# Substitutions in a nanobody against a Streptomyces peptidoglycan-binding domain-containing protein

Target sequence: MITRKRLALATATVALGSGLALGPAAGAFATAPQAAPARAAAEYSCANELYSGTAITKAGSPKKQVAEVQCLLKLFHGYSSLKADGLYGNKTHKAVYSFQKKKFPNKPSEWDGIVGKKTWAKLRAW

Starting nanobody (both chains numbered sequentially): QVQLQESGGGLVQPGGSLRLSCAASGFSNPLPAMGWFRQAPGKEREFVAASHSNGAITNYADSVKGRFTISTDNAKNTVYLQMNSLNSGDTAVYYCAAMGRPVINVELESAYDYWGQGTQVTVSS

This is the structural model for those sequences.
């Protein structure tokens, strides 16, 4: 993550003054503020169903839709270390690809790392 | 069809311990999750603990965290609830429950398709 920061505000305006005060305003040479600490990525607890549909789910899909895929993989399909952060990144893509190879062993066209209706059905089946 | 049979209930003193067992039969593969609910007199049945099929992920109600431990023996298709530091608020009928399909919210009664008949746990001074 790039720290988004609101350094917002902080448009530091450093010297309004026309360079006037060098003396005791040596604070004008104060070090740049420390960057705000990076916040840990939010993770869904997988405590509740977040999405019940079957829409295509891939990079850029809505966070709750992605998190549902991640929760099902994590809780029921052996991907215990997968983070349910709602972001369809490389780890989620690889997990889905791996899952598809297991569930569609004779259909390589299904191993695209993208969750469509057939993959949703397998995620929710037992 | 899946059948669940609880055992291990009984009378215990405050501060004591008890271990419940739930044997599952009627299936050839581990179910997605199994868990325990309890119902005290005059109250609605409430979630106690659940374990996912391989035991790697477990969930506990806040009221039992640190005192109760759920565990599984997949070779026997059995789930256990070890109950320590029991108090009068733990008096209830304890029901074993199992999912027939993956449902994310393991604390919902409606997530569980199969239920045992219950075993009474009584904590009395």
């Amino acid at each position: 993550m790039i720290t988004r920061k609101r350094l917002a505000l902080a448009t530091a305006t450093v010297a309004l003054g026309s360079g006037l005060a060098l003396g005791p305003a040596a604070g004008a040479f104060a070090t740049a503020p420390q960057a705000a600490p990076a916040r840990a990525a939010a993770e869904y607890s997988c405590a509740n169903e977040l999405y019940s549909g079957t829409a295509i789910t891939k990079a850029g899909s809505p966070k709750k839709q992605v998190a549902e895929v991640q929760c099902l993989l994590k809780l029921f399909h052996g991907y215990s270390s997968l983070k349910a952060d709602g972001l369809y990144g490389n780890k989620t893509h690889k997990a889905v690809y791996s899952f598809q190879k297991k569930k569609f062993p004779n259909k390589p066209s299904e191993w695209d790392g993208i969750v469509g209706k057939k993959t949703w059905a397998k995620l929710r089946a037992w | 069809q899946v059948q669940l049979q609880e055992s291990g209930g009984g009378l215990v003193q405050p501060g004591g311990s008890l271990r419940l067992s739930c044997a599952a039969s009627g299936f050839s593969n581990p179910l997605p999750a199994m868990g325990w609910f309890r119902q005290a007199p005059g109250k609605e049945r409430e979630f106690v603990a659940a374990s996912h099929s391989n035991g790697a992920i477990t969930n506990y109600a806040d009221s039992v965290k640190g005192r109760f431990t759920i565990s599984t023996d997949n070779a026997k298709n059995t789930v256990y609830l070890q109950m320590n530091s029991l108090n009068s608020g733990d008096t209830a009928v304890y029901y074993c429950a199992a999912m027939g399909r993956p449902v994310i919210n393991v604390e919902l009664e409606s997530a569980y398709d199969y239920w045992g008949q219950g075993t009474q746990v009584t904590v009395s001074s």

All structures here were modeled, and every verdict on binding is a prediction drawn from those models rather than a measurement.

## Threonine in place of Val103

Val103, in the binder's CDR3 loop, only grazed the target's Phe76. With threonine there, the binder was predicted to be far looser than the starting sequence, which remained the working design. No reliable binding pose emerged. Threonine trades one of valine's methyl groups for a hydroxyl, so nonpolar character may have mattered here despite the light contact.

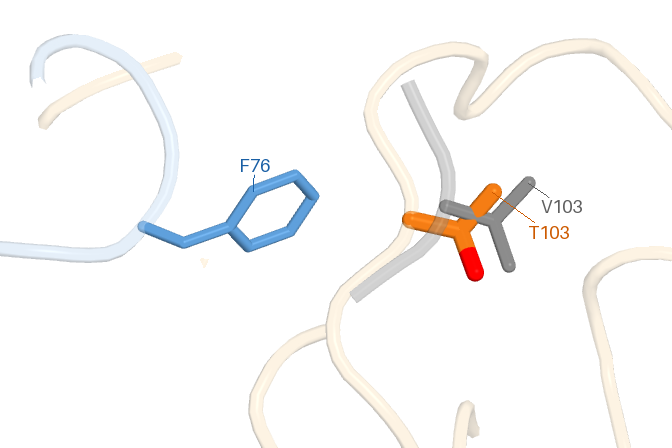
Threonine (orange) in place of Val103 (gray), overlaid on the earlier pose with the target's Phe76 (blue). These views use one predicted model apiece and draw its polar contacts as dashes; a bond that most other predictions lack is treated as absent in the text.

## Serine in place of Gly100

Gly100, also in CDR3, brushed Trp126, the target's last residue. Relative to the working design, serine greatly weakened the predicted association and was dropped. The model could not place this mutant with confidence, and the faint original contact did not explain why.

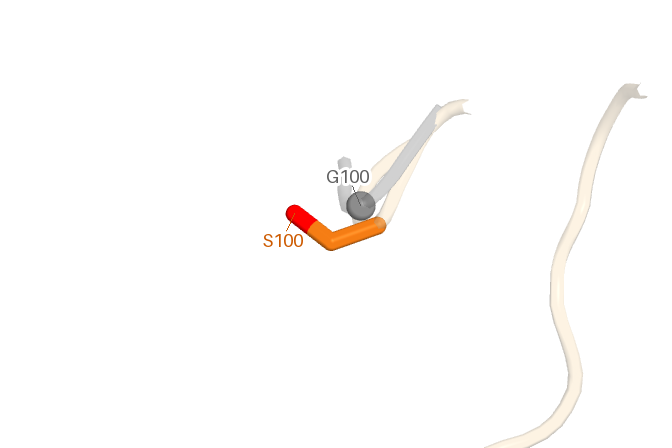
Serine in place of Gly100, overlaid on the earlier pose, with no target residue near enough to draw.

## Tryptophan in place of Pro102

Pro102 of CDR3 rested against the target's Phe76, Arg124, Ala125 and Trp126. With tryptophan, predicted affinity fell sharply, leaving the working design unchanged. No dependable complex was found. The large indole ring was probably too much for a site enclosed by these residues.

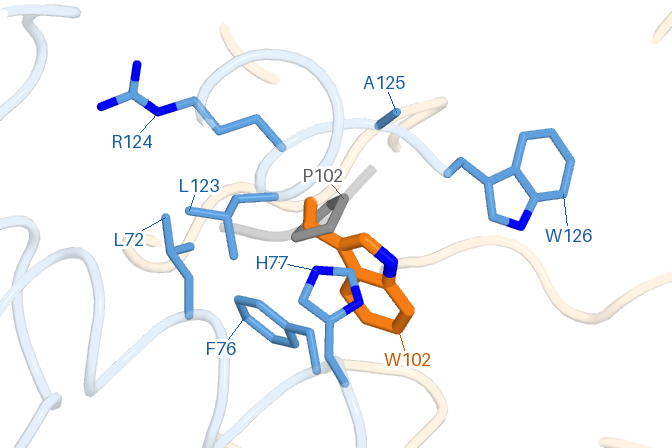
Tryptophan in place of Pro102, with target residues including Phe76, Arg124 and Trp126.

## Valine in place of Pro32

Pro32, in the binder's CDR1, lay against the target's aromatic Phe76 and Trp126. The valine mutant was expected to bind far more loosely and was set aside. Its pose was uncertain. Valine is also nonpolar, but it lacks the ring that restrains proline's backbone and fits well against aromatic faces, and either loss could have mattered.

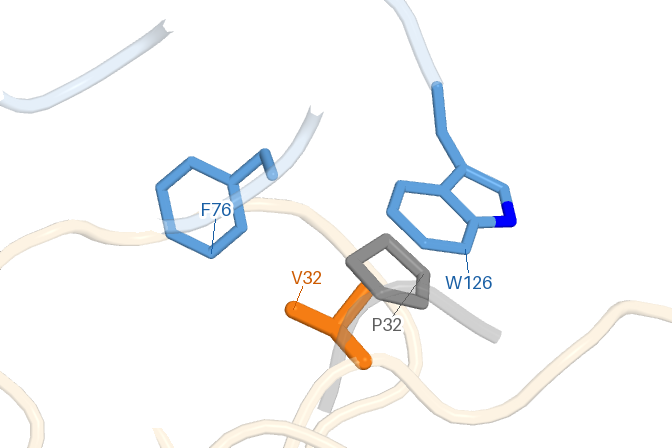
Valine in place of Pro32, with the target's Phe76 and Trp126.

## Lysine in place of Ser53

Ser53 of CDR2 made only glancing contact with the target's Trp126. Lysine greatly weakened the modeled association relative to the working design and was not kept. No convincing pose remained, perhaps because a long, charged side chain could not fit where a small one had sat.

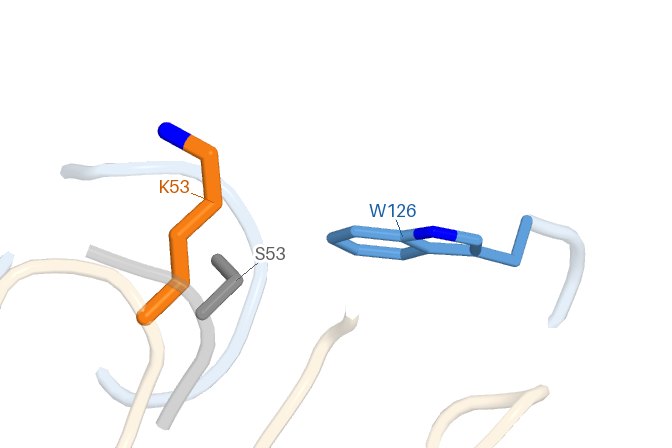
Lysine in place of Ser53, with the target's Trp126.

## Phenylalanine in place of Pro32, aspartate in place of Gly100, proline in place of Ile104

The binder's Pro32 met the target's Phe76 and Trp126, and Gly100 skimmed Trp126. Ile104 of CDR3 bridged a target loop (Cys46, Asn48, Glu49) and helix (Cys71, Leu72, Leu75). Computed affinity dropped steeply, and the working design stood. The mutant had no trustworthy pose. Losing isoleucine's broad packing was a plausible cause, but any of the substitutions could have been responsible.

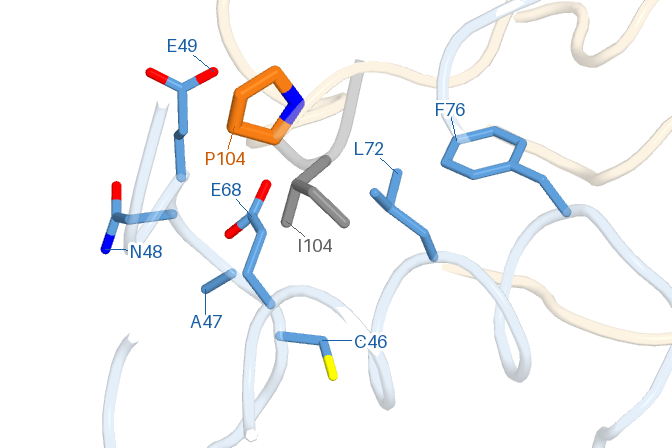
Proline in place of Ile104, overlaid on the earlier pose with target residues including Cys46, Asn48, Glu49 and Leu72.

## Alanine in place of Pro32, serine in place of Ile57, threonine in place of Asn105

Pro32 touched the target's Phe76 and Trp126, while Ile57 of CDR2 leaned on its Lys74 and Leu75. Asn105 of CDR3 lay against the target's Ala47 and Asn48, hydrogen-bonding to the latter. This binder was predicted to be looser than the working design and was discarded.

Ala32 kept proline's partners, but Ser57 only grazed the target's Cys46 and Leu75, and Thr105 bonded instead to the backbone of its Glu49. The binder's Asn54 gained a hydrogen bond to the target's Leu75 backbone as His52 lost its own, and the binder's Met99 left Phe76. The new polar contacts apparently did not repay the lost packing, though no substitution was isolated.

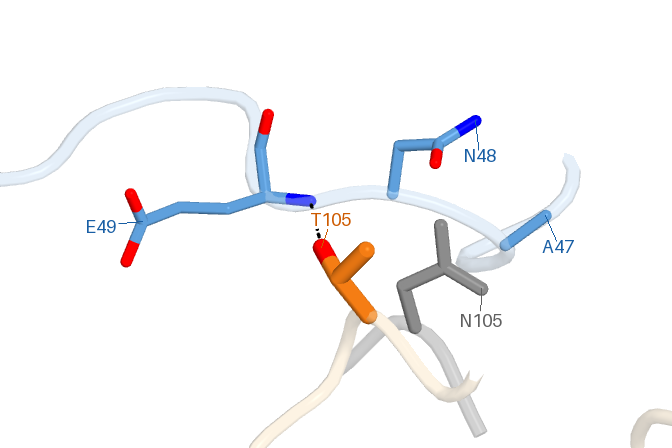
Threonine in place of Asn105, with the target's Ala47, Asn48 and Glu49.

## Phenylalanine in place of Gly100

The binder's Gly100 lay just within reach of the target's Trp126. Relative to the working design, phenylalanine weakened the predicted association severely and was dropped. The model settled on no clear pose. Since small, polar serine had fared similarly, bulk alone could not explain both results.

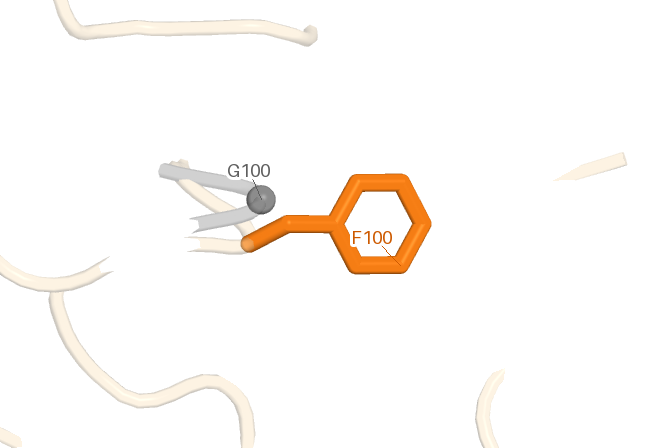
Phenylalanine in place of Gly100, overlaid on the earlier pose, with no target residue near enough to draw.

## Threonine in place of Pro102

The binder's Pro102 nestled between the target's Phe76 and its final stretch, Arg124 to Trp126. With threonine, modeled affinity decreased greatly, and the working design was retained. The mutant could not be placed reliably. A hydroxyl may have been poorly suited to this largely nonpolar site.

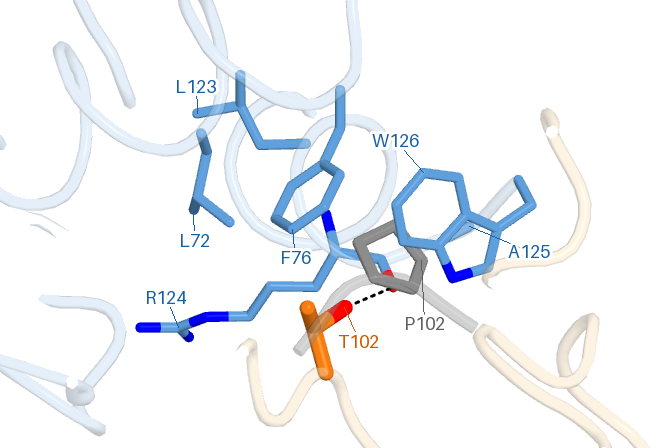
Threonine in place of Pro102, with target residues including Leu72, Phe76 and Trp126.

## Serine in place of Pro30, alanine in place of Pro32, tyrosine in place of Arg101

In CDR1, Pro30 made a backbone hydrogen bond to the target's Trp126, and Pro32 contacted Phe76 and Trp126. Arg101 of CDR3 brushed the target's Arg124 and Trp126. The mutant was expected to be far looser and was not carried forward. No credible pose emerged. Removing both prolines may have slackened CDR1, although the tyrosine could also have been responsible.

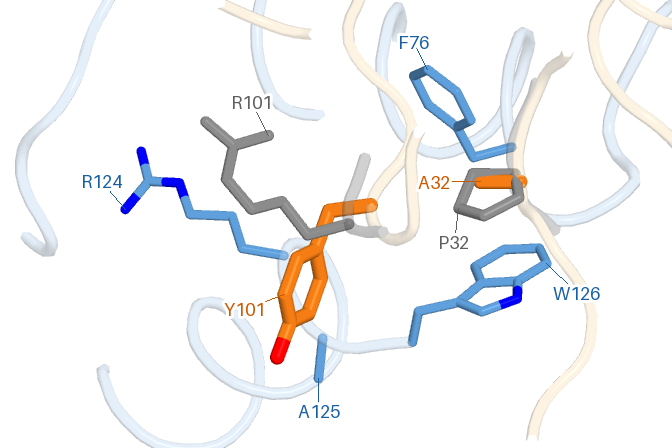
Tyrosine in place of Arg101 and alanine in place of Pro32, overlaid on the earlier pose with the target's Phe76, Arg124, Ala125 and Trp126.

## Glycine in place of Ala56

Ala56 of CDR2 lightly touched Ser80, in a target loop. Glycine strengthened the predicted association, and this mutant became the working design. Gly56 had no persistent target contact, so the gain was probably indirect. Glycine allows backbone angles that are unfavorable for alanine and may have let CDR2 settle better against the target.

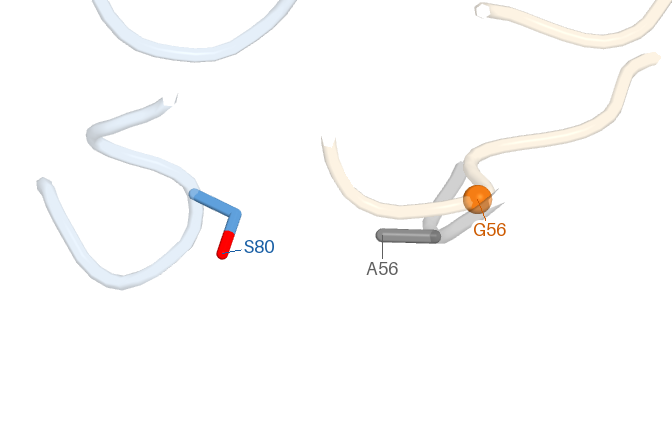
Glycine in place of Ala56, with the target's Ser80.

## Asparagine in place of Leu31, threonine in place of Gly100, isoleucine in place of Pro102

Leu31 of CDR1 and Gly100 of CDR3 both skimmed the target's Trp126, while Pro102 sat against Phe76, Arg124, Ala125 and Trp126. Predicted affinity increased over the working design, and all three substitutions were carried forward alongside Gly56.

Asn31 and Thr100 still only grazed Trp126. Ile102 kept Phe76, Arg124 and Trp126 but not Ala125, and the binder's Ile104 lost the target's Cys46. Isoleucine, nonpolar and of moderate size, may have suited the site better than tryptophan or threonine had, but the credit could not be divided. Thr100 also showed that glycine was not indispensable there, at least in this combination.

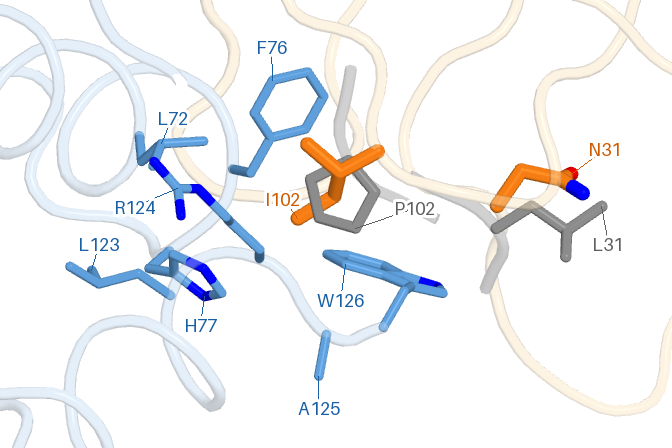
Isoleucine in place of Pro102 and asparagine in place of Leu31, with target residues including Phe76, Arg124 and Trp126.

## Methionine in place of Thr100, serine in place of Val103, arginine in place of Val106

These CDR3 residues made only light contacts, Thr100 with the target's Trp126 and both valines with its Phe76. The binder was predicted to be far looser, so the working design stayed. Its pose was unresolved. Polar groups near Phe76 may have been costly, in line with the earlier threonine at 103, but the substitutions were not tested separately.

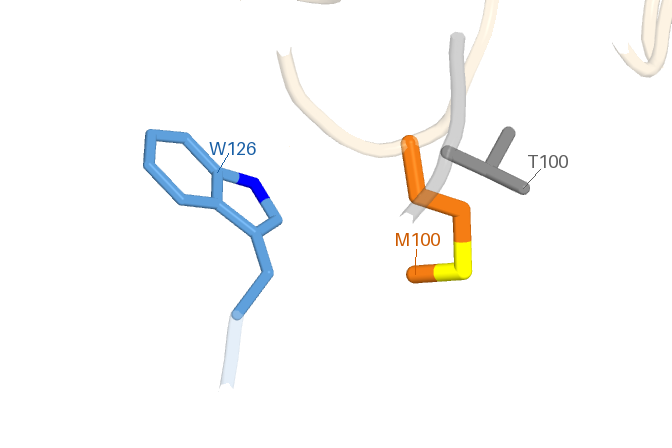
Methionine in place of Thr100, overlaid on the earlier pose with the target's Trp126.

## Threonine in place of Gly55

Gly55 of CDR2 brushed the target's loop residues Gly78 and Ser80. Relative to the working design, threonine greatly weakened the computed association and was dropped. No reliable complex was found. A branched side chain may have crowded the target or strained a turn that relied on glycine.

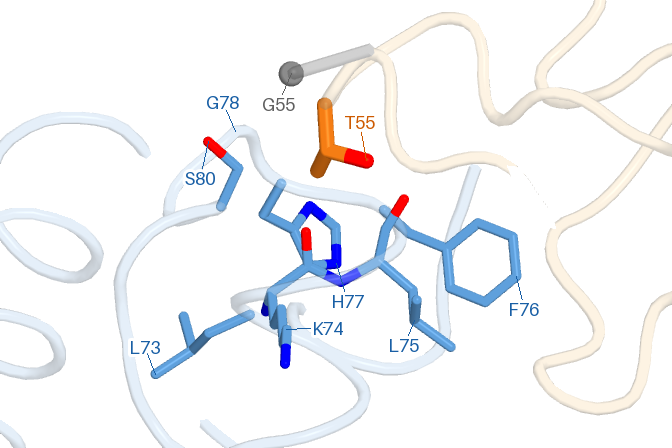
Threonine in place of Gly55, overlaid on the earlier pose with target residues including His77, Gly78 and Ser80.

## Leucine in place of Pro32

The binder's Pro32 still rested on the target's Phe76 and Trp126. With leucine, predicted affinity fell far below that of the working design, and proline was kept. The pose was again uncertain. Of the replacements tried, only alanine had ever preserved these contacts, suggesting that the site had little room to spare.

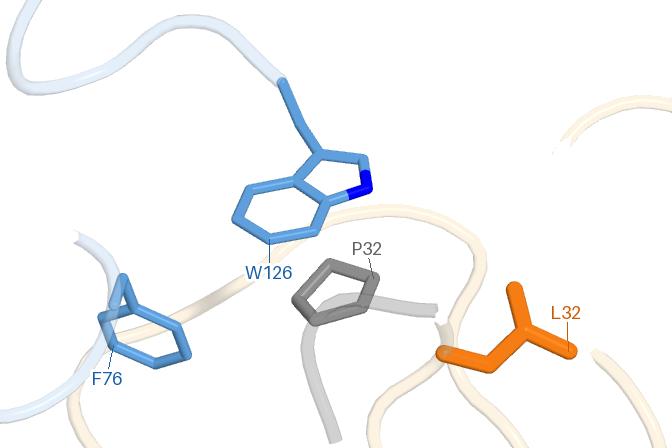
Leucine in place of Pro32, overlaid on the earlier pose with the target's Phe76 and Trp126.

## Valine in place of Ser53, aspartate in place of Asn59, valine in place of Ile102

In CDR2, Ser53 grazed the target's Trp126 and Asn59 had no lasting contact. Ile102 of CDR3 met the target's Phe76, Arg124 and Trp126. The mutant was expected to bind far more loosely and was set aside. The model could not position it confidently. Crowding at 53, the new charge at 59 or thinner packing at 102 could each have contributed.

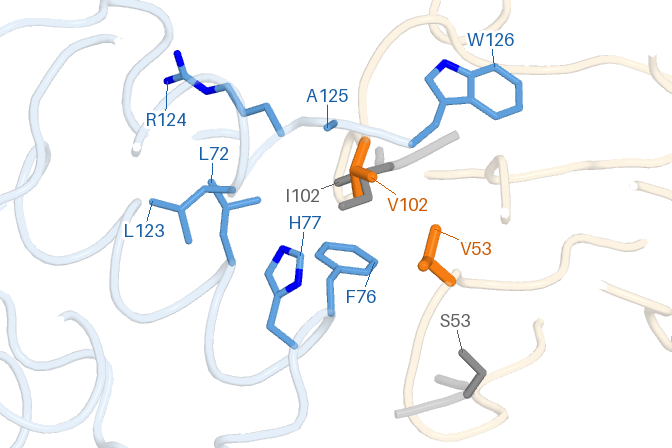
Valine in place of both Ile102 and Ser53, with target residues including Phe76, Arg124 and Trp126.

## Alanine in place of Ser53, valine in place of Ile57, tyrosine in place of Val103

The binder's Ser53 brushed the target's Trp126, Ile57 lay against Lys74, Leu75 and Ser80, and Val103 skimmed Phe76. Together, the substitutions greatly weakened the predicted association, and the working design was unchanged. No dependable pose emerged. A lost hydroxyl at 53, shorter reach at 57 and added bulk at 103 were all possible causes.

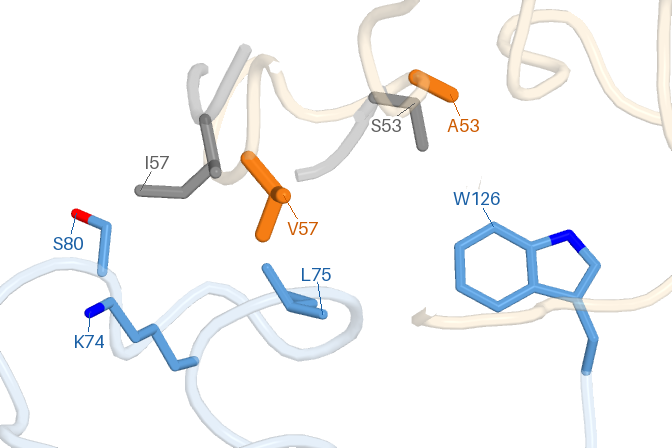
Valine in place of Ile57 and alanine in place of Ser53, overlaid on the earlier pose with the target's Lys74, Leu75, Ser80 and Trp126.

## The final design and what the target wanted

The best design carried Asn31, Gly56, Thr100 and Ile102. It was predicted to bind far better than the starting nanobody, although its modeled interface was only moderately confident.

Final sequence: QVQLQESGGGLVQPGGSLRLSCAASGFSNPNPAMGWFRQAPGKEREFVAASHSNGGITNYADSVKGRFTISTDNAKNTVYLQMNSLNSGDTAVYYCAAMTRIVINVELESAYDYWGQGTQVTVSS

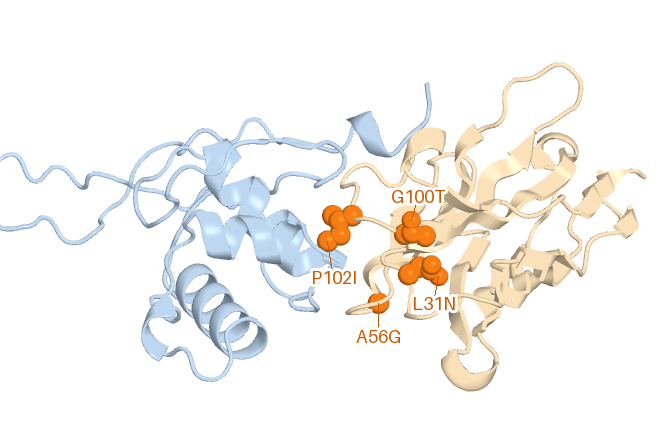
The final complex, with the target pale blue, the binder pale orange and the side chains that differ from the start as orange spheres.

The predictions favored compact, mostly nonpolar packing around the target's Phe76 and Trp126. The binder's Pro32 and Ile102 touched both, with Met99 also on Phe76. To either side, the binder's Ile57 covered Lys74, Leu75 and Ser80, and its Ile104 covered Asn48, Glu49 and Leu72.

Hydrogen bonds complemented this packing. The binder's His52 and Asn54 bonded to the backbone of the target's Leu75 and Phe76, respectively, its Asn105 to Ala47's backbone and to Asn48, and its Pro30 through a backbone bond to Trp126.

The models preferred proline at binder position 32, serine at 53, glycine at 55 and 56, and valine at 103. Isoleucine at 102 and threonine at 100 were supported only as a package with Asn31. The predictions argued against larger side chains at 32, 53 and 55, tryptophan or threonine at 102, serine or phenylalanine at 100, and polar groups at 103. Less certainly, they discouraged shortening Ile57 or Ile104. Even residues that scarcely reached the target were often sensitive to substitution, so light contact was no sign that a position was free to change.